# Fitting a minibinder to the helical face of a Paraburkholderia response regulator

This site on a Paraburkholderia response regulator posed a problem of mixed chemistry. Its helices presented methionine, leucine and alanine side chains right beside serine, glutamine and aspartate. A binder had to cover the nonpolar surface without paying too much to strip water from the polar groups.

Target sequence: MREKSVRTKTVCVIDDELAIRQSTMAMARSLGYHAYAFACAEDFLTSGVPERIDCLVCDIQMSGMSGTALLSHMRTLGEVVPFIFVSGHVTAHDHLVISRYDAPLLEKPIEPDELAALLVTILGTP

Starting minibinder, 63 residues: MMELPERIAEELKRLGYTVTVWRFRNPLTGDTYYIFFAEKDGDATYLYFYFDEDGRLKRIVVE

Predicted complex (target, then binder):
Amino acid sequence: MREKSVRTKTVCVIDDELAIRQSTMAMARSLGYHAYAFACAEDFLTSGVPERIDCLVCDIQMSGMSGTALLSHMRTLGEVVPFIFVSGHVTAHDHLVISRYDAPLLEKPIEPDELAALLVTILGTP
Amino acid sequence: MMELPERIAEELKRLGYTVTVWRFRNPLTGDTYYIFFAEKDGDATYLYFYFDEDGRLKRIVVE
Repeated sequence: MREKSVRTKTVCVIDDELAIRQSTMAMARSLGYHAYAFACAEDFLTSGVPERIDCLVCDIQMSGMSGTALLSHMRTLGEVVPFIFVSGHVTAHDHLVISRYDAPLLEKPIEPDELAALLVTILGTP
Repeated sequence: MMELPERIAEELKRLGYTVTVWRFRNPLTGDTYYIFFAEKDGDATYLYFYFDEDGRLKRIVVE
């Protein structure tokens, strides 16, 4: 049998809510992706994750660095990794920032089918 | 089948757990997944149920 070398895609989840963080990571793994989870942006940034990140599922409203601030920071560093934002309260300002970067937004409570569809759309077949 | 995951969630709630249940269809395979996050007094447990397109249970994972 000939095996094609296909790199397993990686999802990072950043959310301070344990249930959401863990459920999102488990969903990504069940779909066939690698997944890592962090409680805050700072932990993600210092983690030393050794492999390329293919998608970030990121809460907007976090203590410390916000999700939109993290996106801006990563873009300044030349990182182009796609974001999916998650938020319990979306302001008009948040919409403007997200639209500038063309990032999908999911409002809490998360509809699991919507998140799964977005992940597969962004990452493709595992 | 589909009824079993919902019954398990209700039993966990009756035992005092806070339960988060995610049900979703894998867009690539058509399989139905249930992911439970149950917690009580600092303890947490995960249950994963996988059902194929025909509604057959494929796998249960407990953590």

All structures and binding outcomes here were computed, and none were measured.

The binder laid a β-sheet across the site. On its first strand, Trp22 and Phe24 both met target Met27 and Pro112, and the following loop reached target Val120. Its second and third strands covered the target helix from Leu18 to Ser30. Each variant was made from, and compared with, the best design so far, called the working design.

## L28Y

L28Y sharply reduced predicted binding. Binder Leu28, in the loop after the first strand, had rested against target Val120 and Pro126. With tyrosine, no reliable binding arrangement emerged. A longer, rigid side chain with a polar tip may have fitted that nonpolar spot poorly.

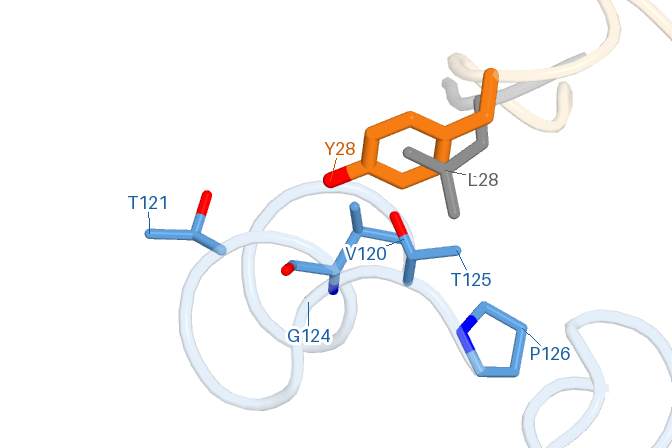
L28Y overlaid on the earlier pose, with the old side chain gray, the new one orange, and target residues including Val120 and Pro126 blue. Only one of the repeated predictions is pictured each time, with dashes for its possible hydrogen bonds; a bond that most other predictions lack is treated as absent in the text.

## N26V/L28G

The verdict on N26V/L28G was a large predicted loss. Binder Asn26, at the end of the first strand, had touched target Leu31. Valine removed its amide, while glycine removed the Leu28 side chain and probably loosened the loop. The modelled complex was uncertain, and this pair alone could not show which replacement mattered.

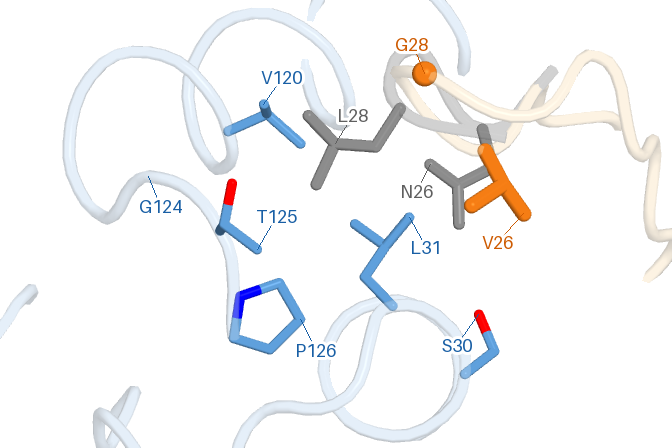
N26V/L28G overlaid on the earlier pose, near target Leu31, Val120 and Pro126.

## L28W

With L28W, binding was expected to be badly compromised. The binder could no longer be placed with confidence. As with tyrosine, a bulky ring may have been the wrong shape for the space beside target Val120 and Pro126.

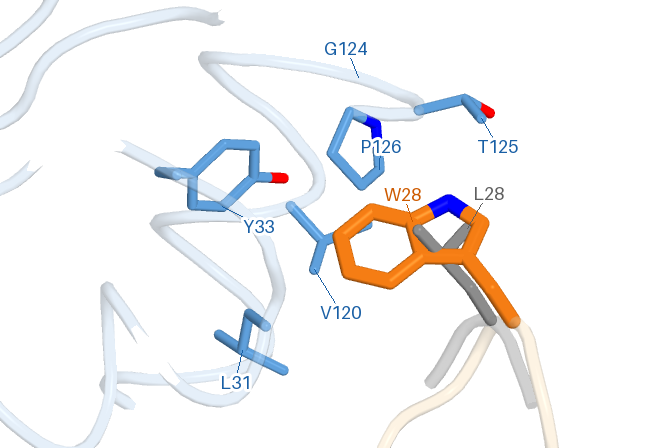
L28W overlaid on the earlier pose, near target Leu31, Tyr33, Val120 and Pro126.

## F24L

The F24L variant was predicted to bind far less tightly than the working design. Binder Phe24 had spanned target Met27, Leu31, Pro112, Asp113 and Ala116, bridging two helices. Leucine gave no dependable complex, suggesting that hydrophobicity could not substitute for the ring's reach and flat face.

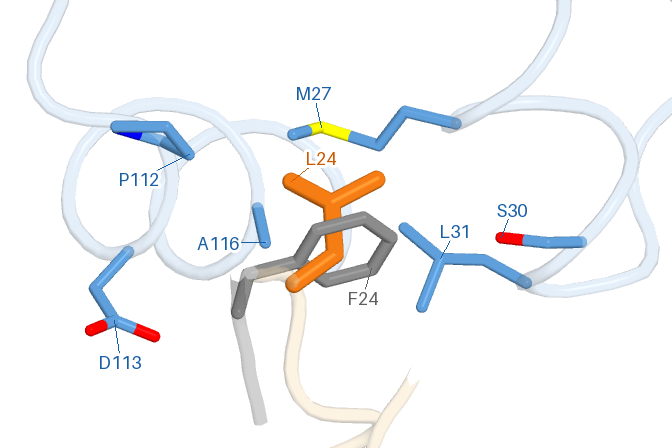
F24L overlaid on the earlier pose, among target Met27, Leu31, Pro112 and Ala116.

## W22S

W22S greatly weakened modelled binding. The binder's indole had lain against target Ser23, Thr24, Met27, Ile110, Pro112 and Leu115. A small, polar serine presumably left most of that surface uncovered, although the variant's position was too uncertain to read new contacts.

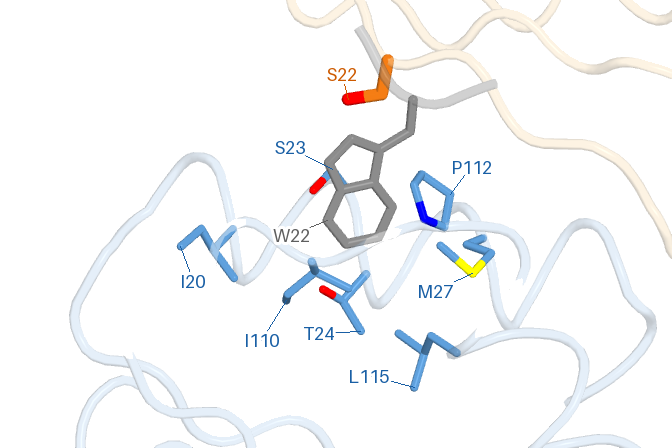
W22S with target Ser23, Thr24, Met27, Ile110, Pro112 and Leu115.

## R25H/N26I

R25H/N26I came out as a heavy computed loss, with no trustworthy docking. Binder Arg25 had hydrogen-bonded to target Asp113 through its backbone, which histidine could in principle also do. Isoleucine replaced the Asn26 amide beside target Leu31 with a branched hydrocarbon. The two effects could not be separated.

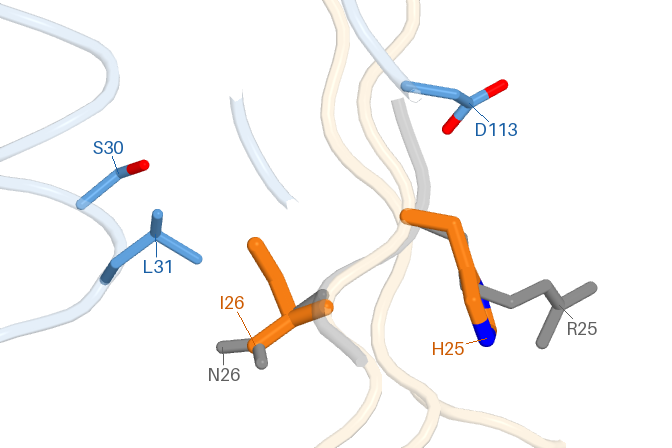
R25H/N26I overlaid on the earlier pose, near target Ser30, Leu31 and Asp113.

## Y33I

With Y33I, binding was expected to be much improved. Binder Tyr33, on the second strand, had touched target Ser30, and isoleucine did the same, so the contacts did not explain the gain. A compact, β-branched residue may have suited the strand better. This variant became the working design.

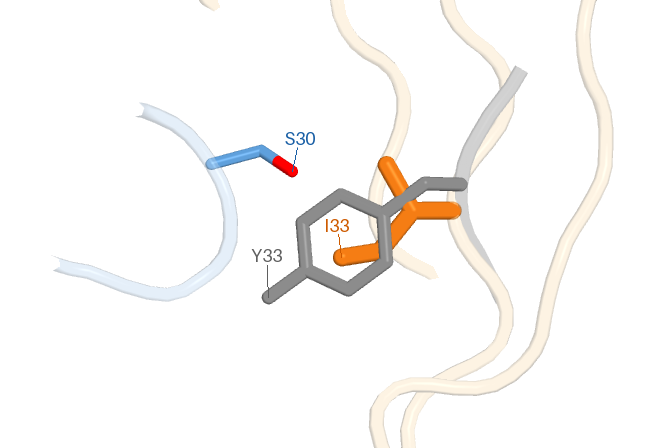
Y33I beside target Ser30.

## W22Y

The W22Y complex was modelled as less tight than that of the working design. Of tryptophan's target partners, tyrosine retained only Ser23. Elsewhere, binder Tyr50 gained a hydrogen bond to the backbone of target Ser30, and binder Tyr46 lost one to target Gln22. The smaller ring apparently could not cover the nonpolar patch as the indole had.

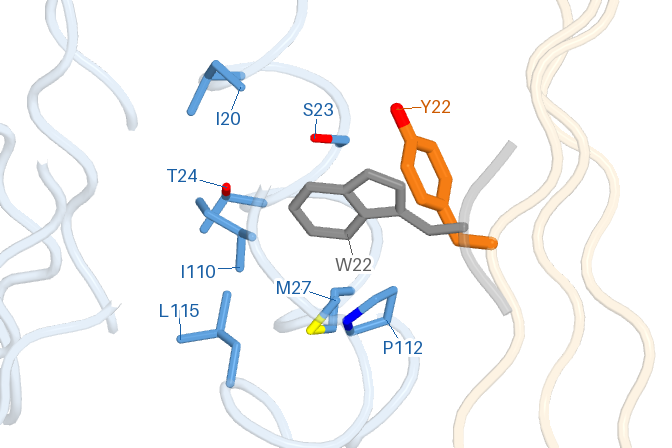
W22Y with target Ser23, Met27, Ile110, Pro112 and Leu115.

## L28F

L28F cut predicted binding severely. Binder Leu28 had contacted target Val120 in the working design, whereas phenylalanine left the binder without a credible placement. Since this ring had no polar group, aromatic size or shape was the likelier problem shared with tyrosine and tryptophan.

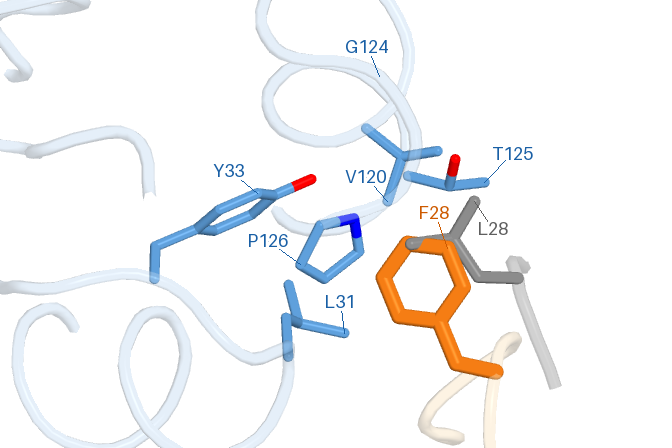
L28F near target Leu31, Tyr33, Val120 and Pro126.

## T18K/F36I

For T18K/F36I, the predicted verdict was a gain. Neither binder position, 18 on the first strand or 36 on the second, made a lasting target contact before or after. Any benefit was probably indirect, perhaps through surface charge or the binder's own packing, and neither replacement could be credited alone. Both were carried forward.

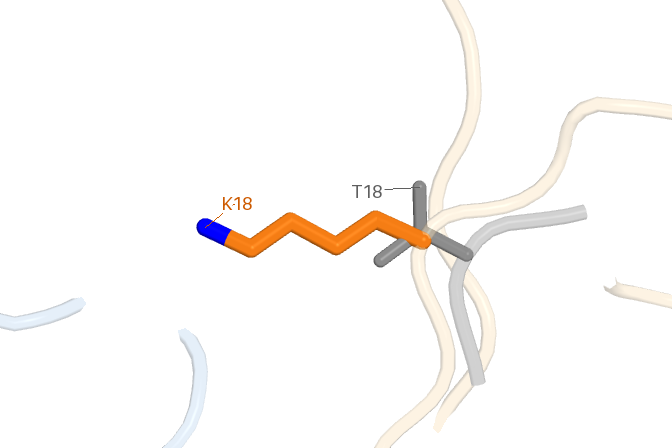
T18K, with no target residue close enough to be drawn.

## N26V

N26V on its own strongly reduced computed binding. Binder Asn26 had sat against target Leu31, but valine yielded no reliable complex despite being more hydrophobic. Asparagine often stabilizes turns and may have shaped the adjoining loop. This replacement might therefore have sufficed for the earlier N26V/L28G loss, leaving glycine's effect unknown.

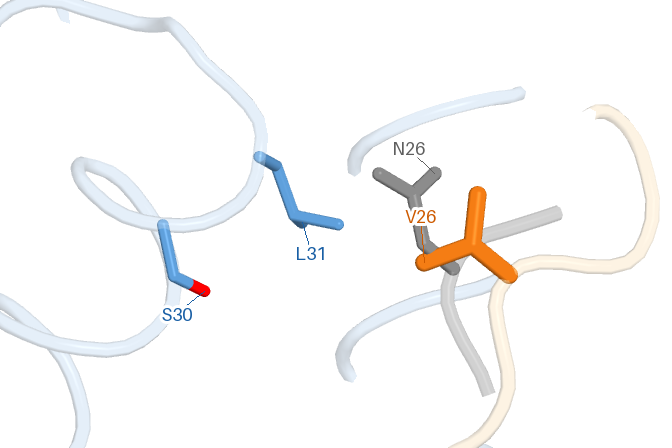
N26V overlaid on the earlier pose, beside target Ser30 and Leu31.

## N26F

With N26F, binding would probably have been seriously impaired. A ring offered target Leu31 more nonpolar surface than binder Asn26 had, yet the prediction settled on no convincing arrangement. This again suggested a need for asparagine's small size, polarity or backbone preferences.

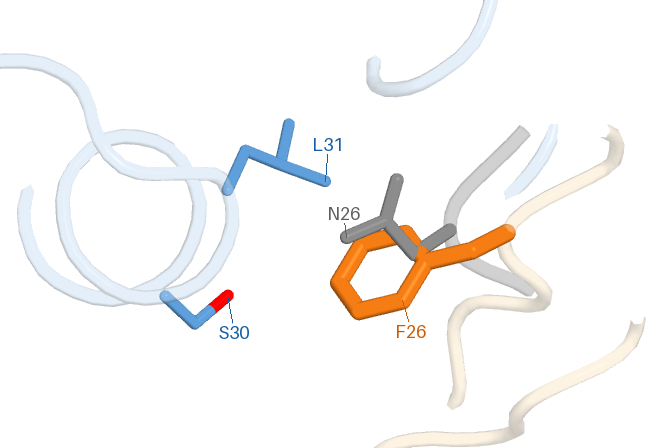
N26F overlaid on the earlier pose, beside target Ser30 and Leu31.

## Y46F

The Y46F variant was predicted to bind more tightly than the working design. Binder Tyr46, on the third strand, had leaned on target Gln22 and Ala26 and hydrogen-bonded to Gln22. Phenylalanine kept the packing and gave up the bond, which may not have repaid the cost of taking water from the hydroxyl. Y46F joined the working design.

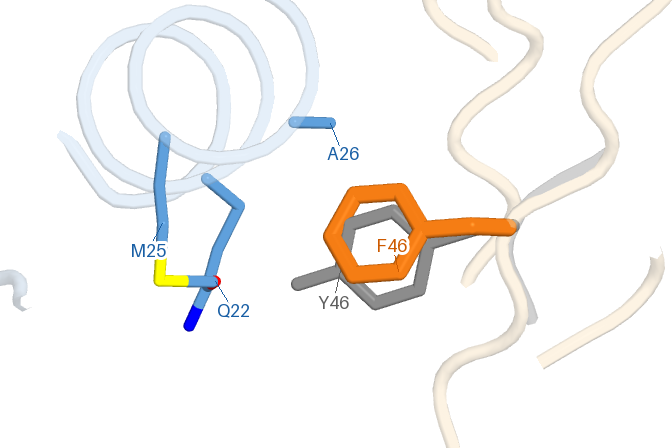
Y46F with target Gln22, Met25 and Ala26.

## F24I

F24I lowered modelled binding by a wide margin. Isoleucine still reached target Met27, Leu31, Pro112 and Ala116, but not Asp113. Binder Glu39 picked up target Leu18 while binder Tyr50 left target Ser30, hinting at a shifted sheet. Together with F24L, this suggested that a smaller aliphatic group could not fill the ring's place.

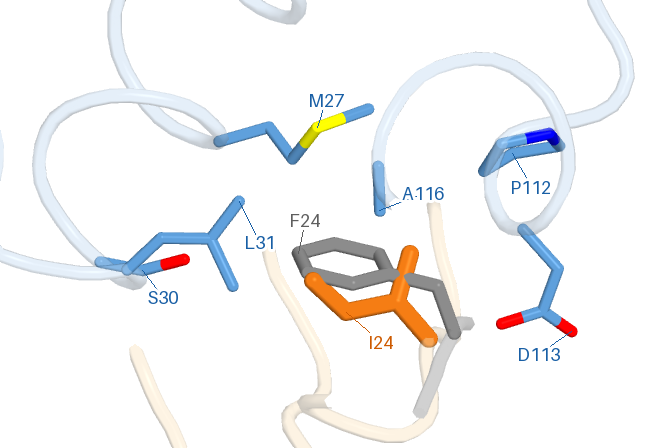
F24I among target Met27, Leu31, Pro112, Asp113 and Ala116.

## F37I

The computed verdict on F37I was neutral. Binder Phe37, on the second strand, had covered target Leu18, Ala19 and Gln22, while isoleucine lay against Gln22 and Ser23. One patch of packing seemed to replace the other about evenly. The working design kept phenylalanine.

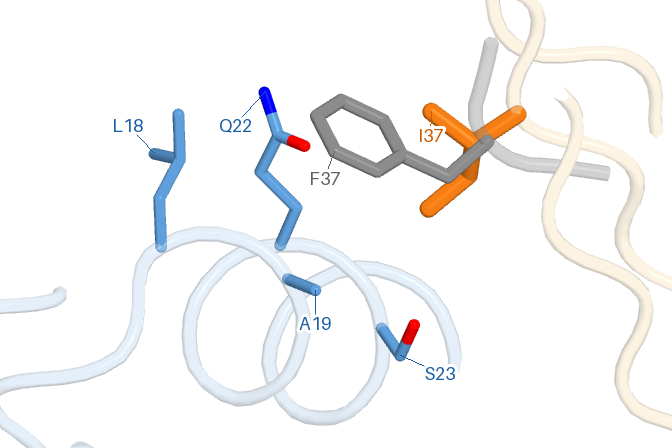
F37I with target Leu18, Ala19, Gln22 and Ser23.

## F37A

With F37A, binding was expected to suffer. Alanine lost the ring's contacts with target Leu18, Ala19 and Gln22 and only grazed Ser23. Unlike isoleucine, it was probably too small to offer useful packing in return.

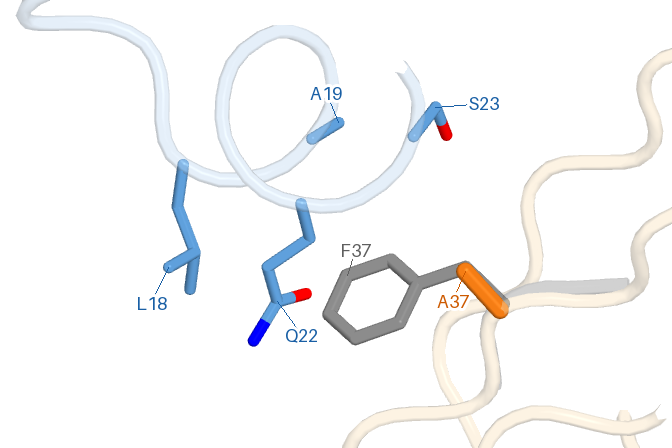
F37A with target Leu18, Ala19, Gln22 and Ser23.

## F37Q

The F37Q complex was predicted to be far weaker than that of the working design. Glutamine exchanged the ring's packing for hydrogen bonds to target Gln22 and Ser23, and binder Tyr50 lost contact with target Ser30. Bonds to groups that water could also satisfy were apparently a poor trade for nonpolar cover.

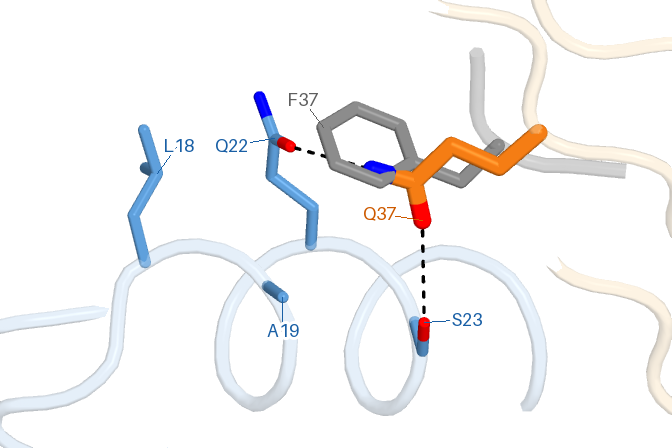
F37Q with target Leu18, Ala19, Gln22 and Ser23.

## R23E

R23E reduced predicted binding. At this first-strand binder position, both arginine and glutamate only brushed target Pro112 and Asp113, so the contacts offered no explanation. Reversing the charge may have introduced repulsion from Asp113 and its acidic neighbors.

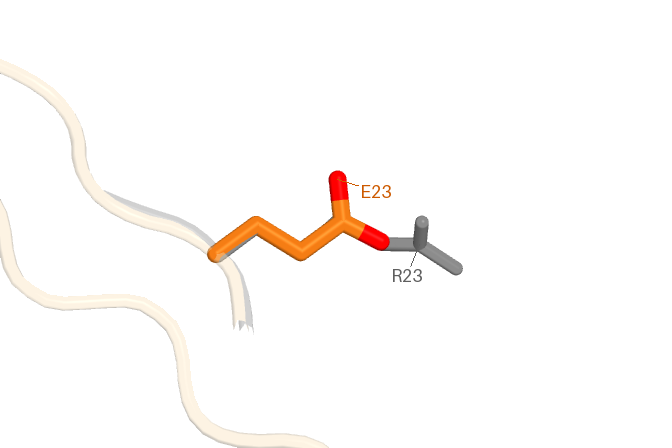
R23E, with no target residue near enough to be drawn.

## I35N

I35N came out about even in predicted binding. Binder Ile35, on the second strand, had rested on target Ala26 and Met27. Asparagine lost Met27, kept Ala26, and hydrogen-bonded to the Ala26 backbone and to target Ser30. Binder Tyr50 also gained a bond to the Ser30 backbone. These bonds plausibly offset the lost packing, and the working design retained isoleucine.

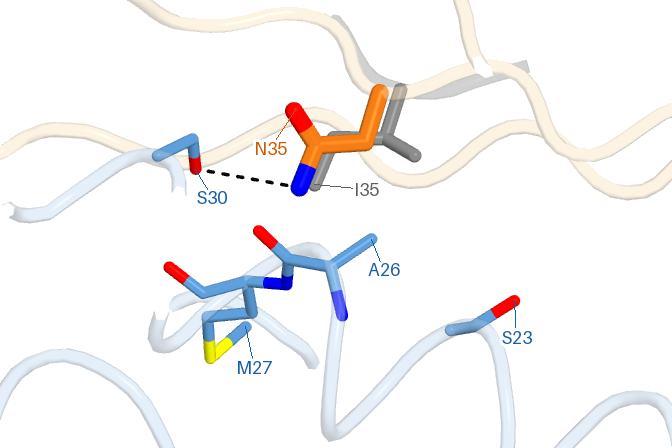
I35N with target Ser23, Ala26, Met27 and Ser30.

## T18K/Y33I/F36I/Y46F

The best design overall carried T18K/Y33I/F36I/Y46F. It was predicted to bind far better than the start, with a confidently modelled interface.

Final sequence: MMELPERIAEELKRLGYKVTVWRFRNPLTGDTIYIIFAEKDGDATFLYFYFDEDGRLKRIVVE

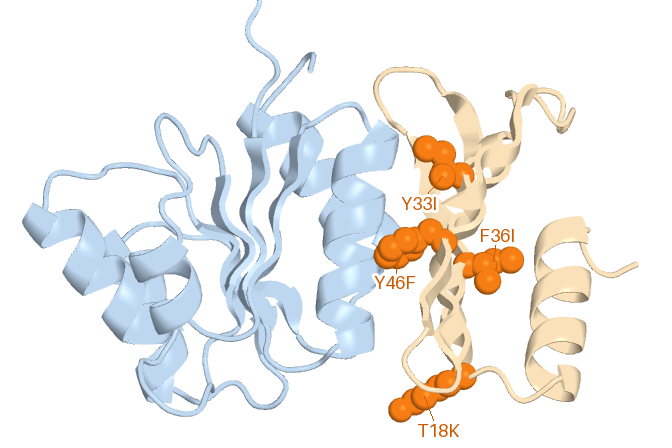
The whole final complex, with the target pale blue, the binder pale orange and the T18K/Y33I/F36I/Y46F side chains as orange spheres.

## What this target wanted from a binder

The predictions favored two aromatic anchors on the binder's first strand: Trp22 over target Met27, Ile110, Pro112 and Leu115, and Phe24 between target Leu31 and Ala116. Every smaller replacement tried there fared worse. Nearby, they favored binder Asn26 over valine or phenylalanine beside target Leu31, and binder Leu28 over aromatic rings beside target Val120.

Along the target helix from Leu18 to Ser30, the preferred binder residues were isoleucine over tyrosine at 33, phenylalanine over tyrosine at 46, and a sizeable nonpolar side chain at 37. Binder position 35 accepted either isoleucine's packing or asparagine's hydrogen bonds, and Lys18 and Ile36 helped as a pair without steady target contact.

The changes to avoid, according to the predictions, were shrinking the anchors, putting a ring at binder position 28, making 26 hydrophobic, reversing the charge at 23, and giving up nonpolar bulk at 37, even in exchange for hydrogen bonds.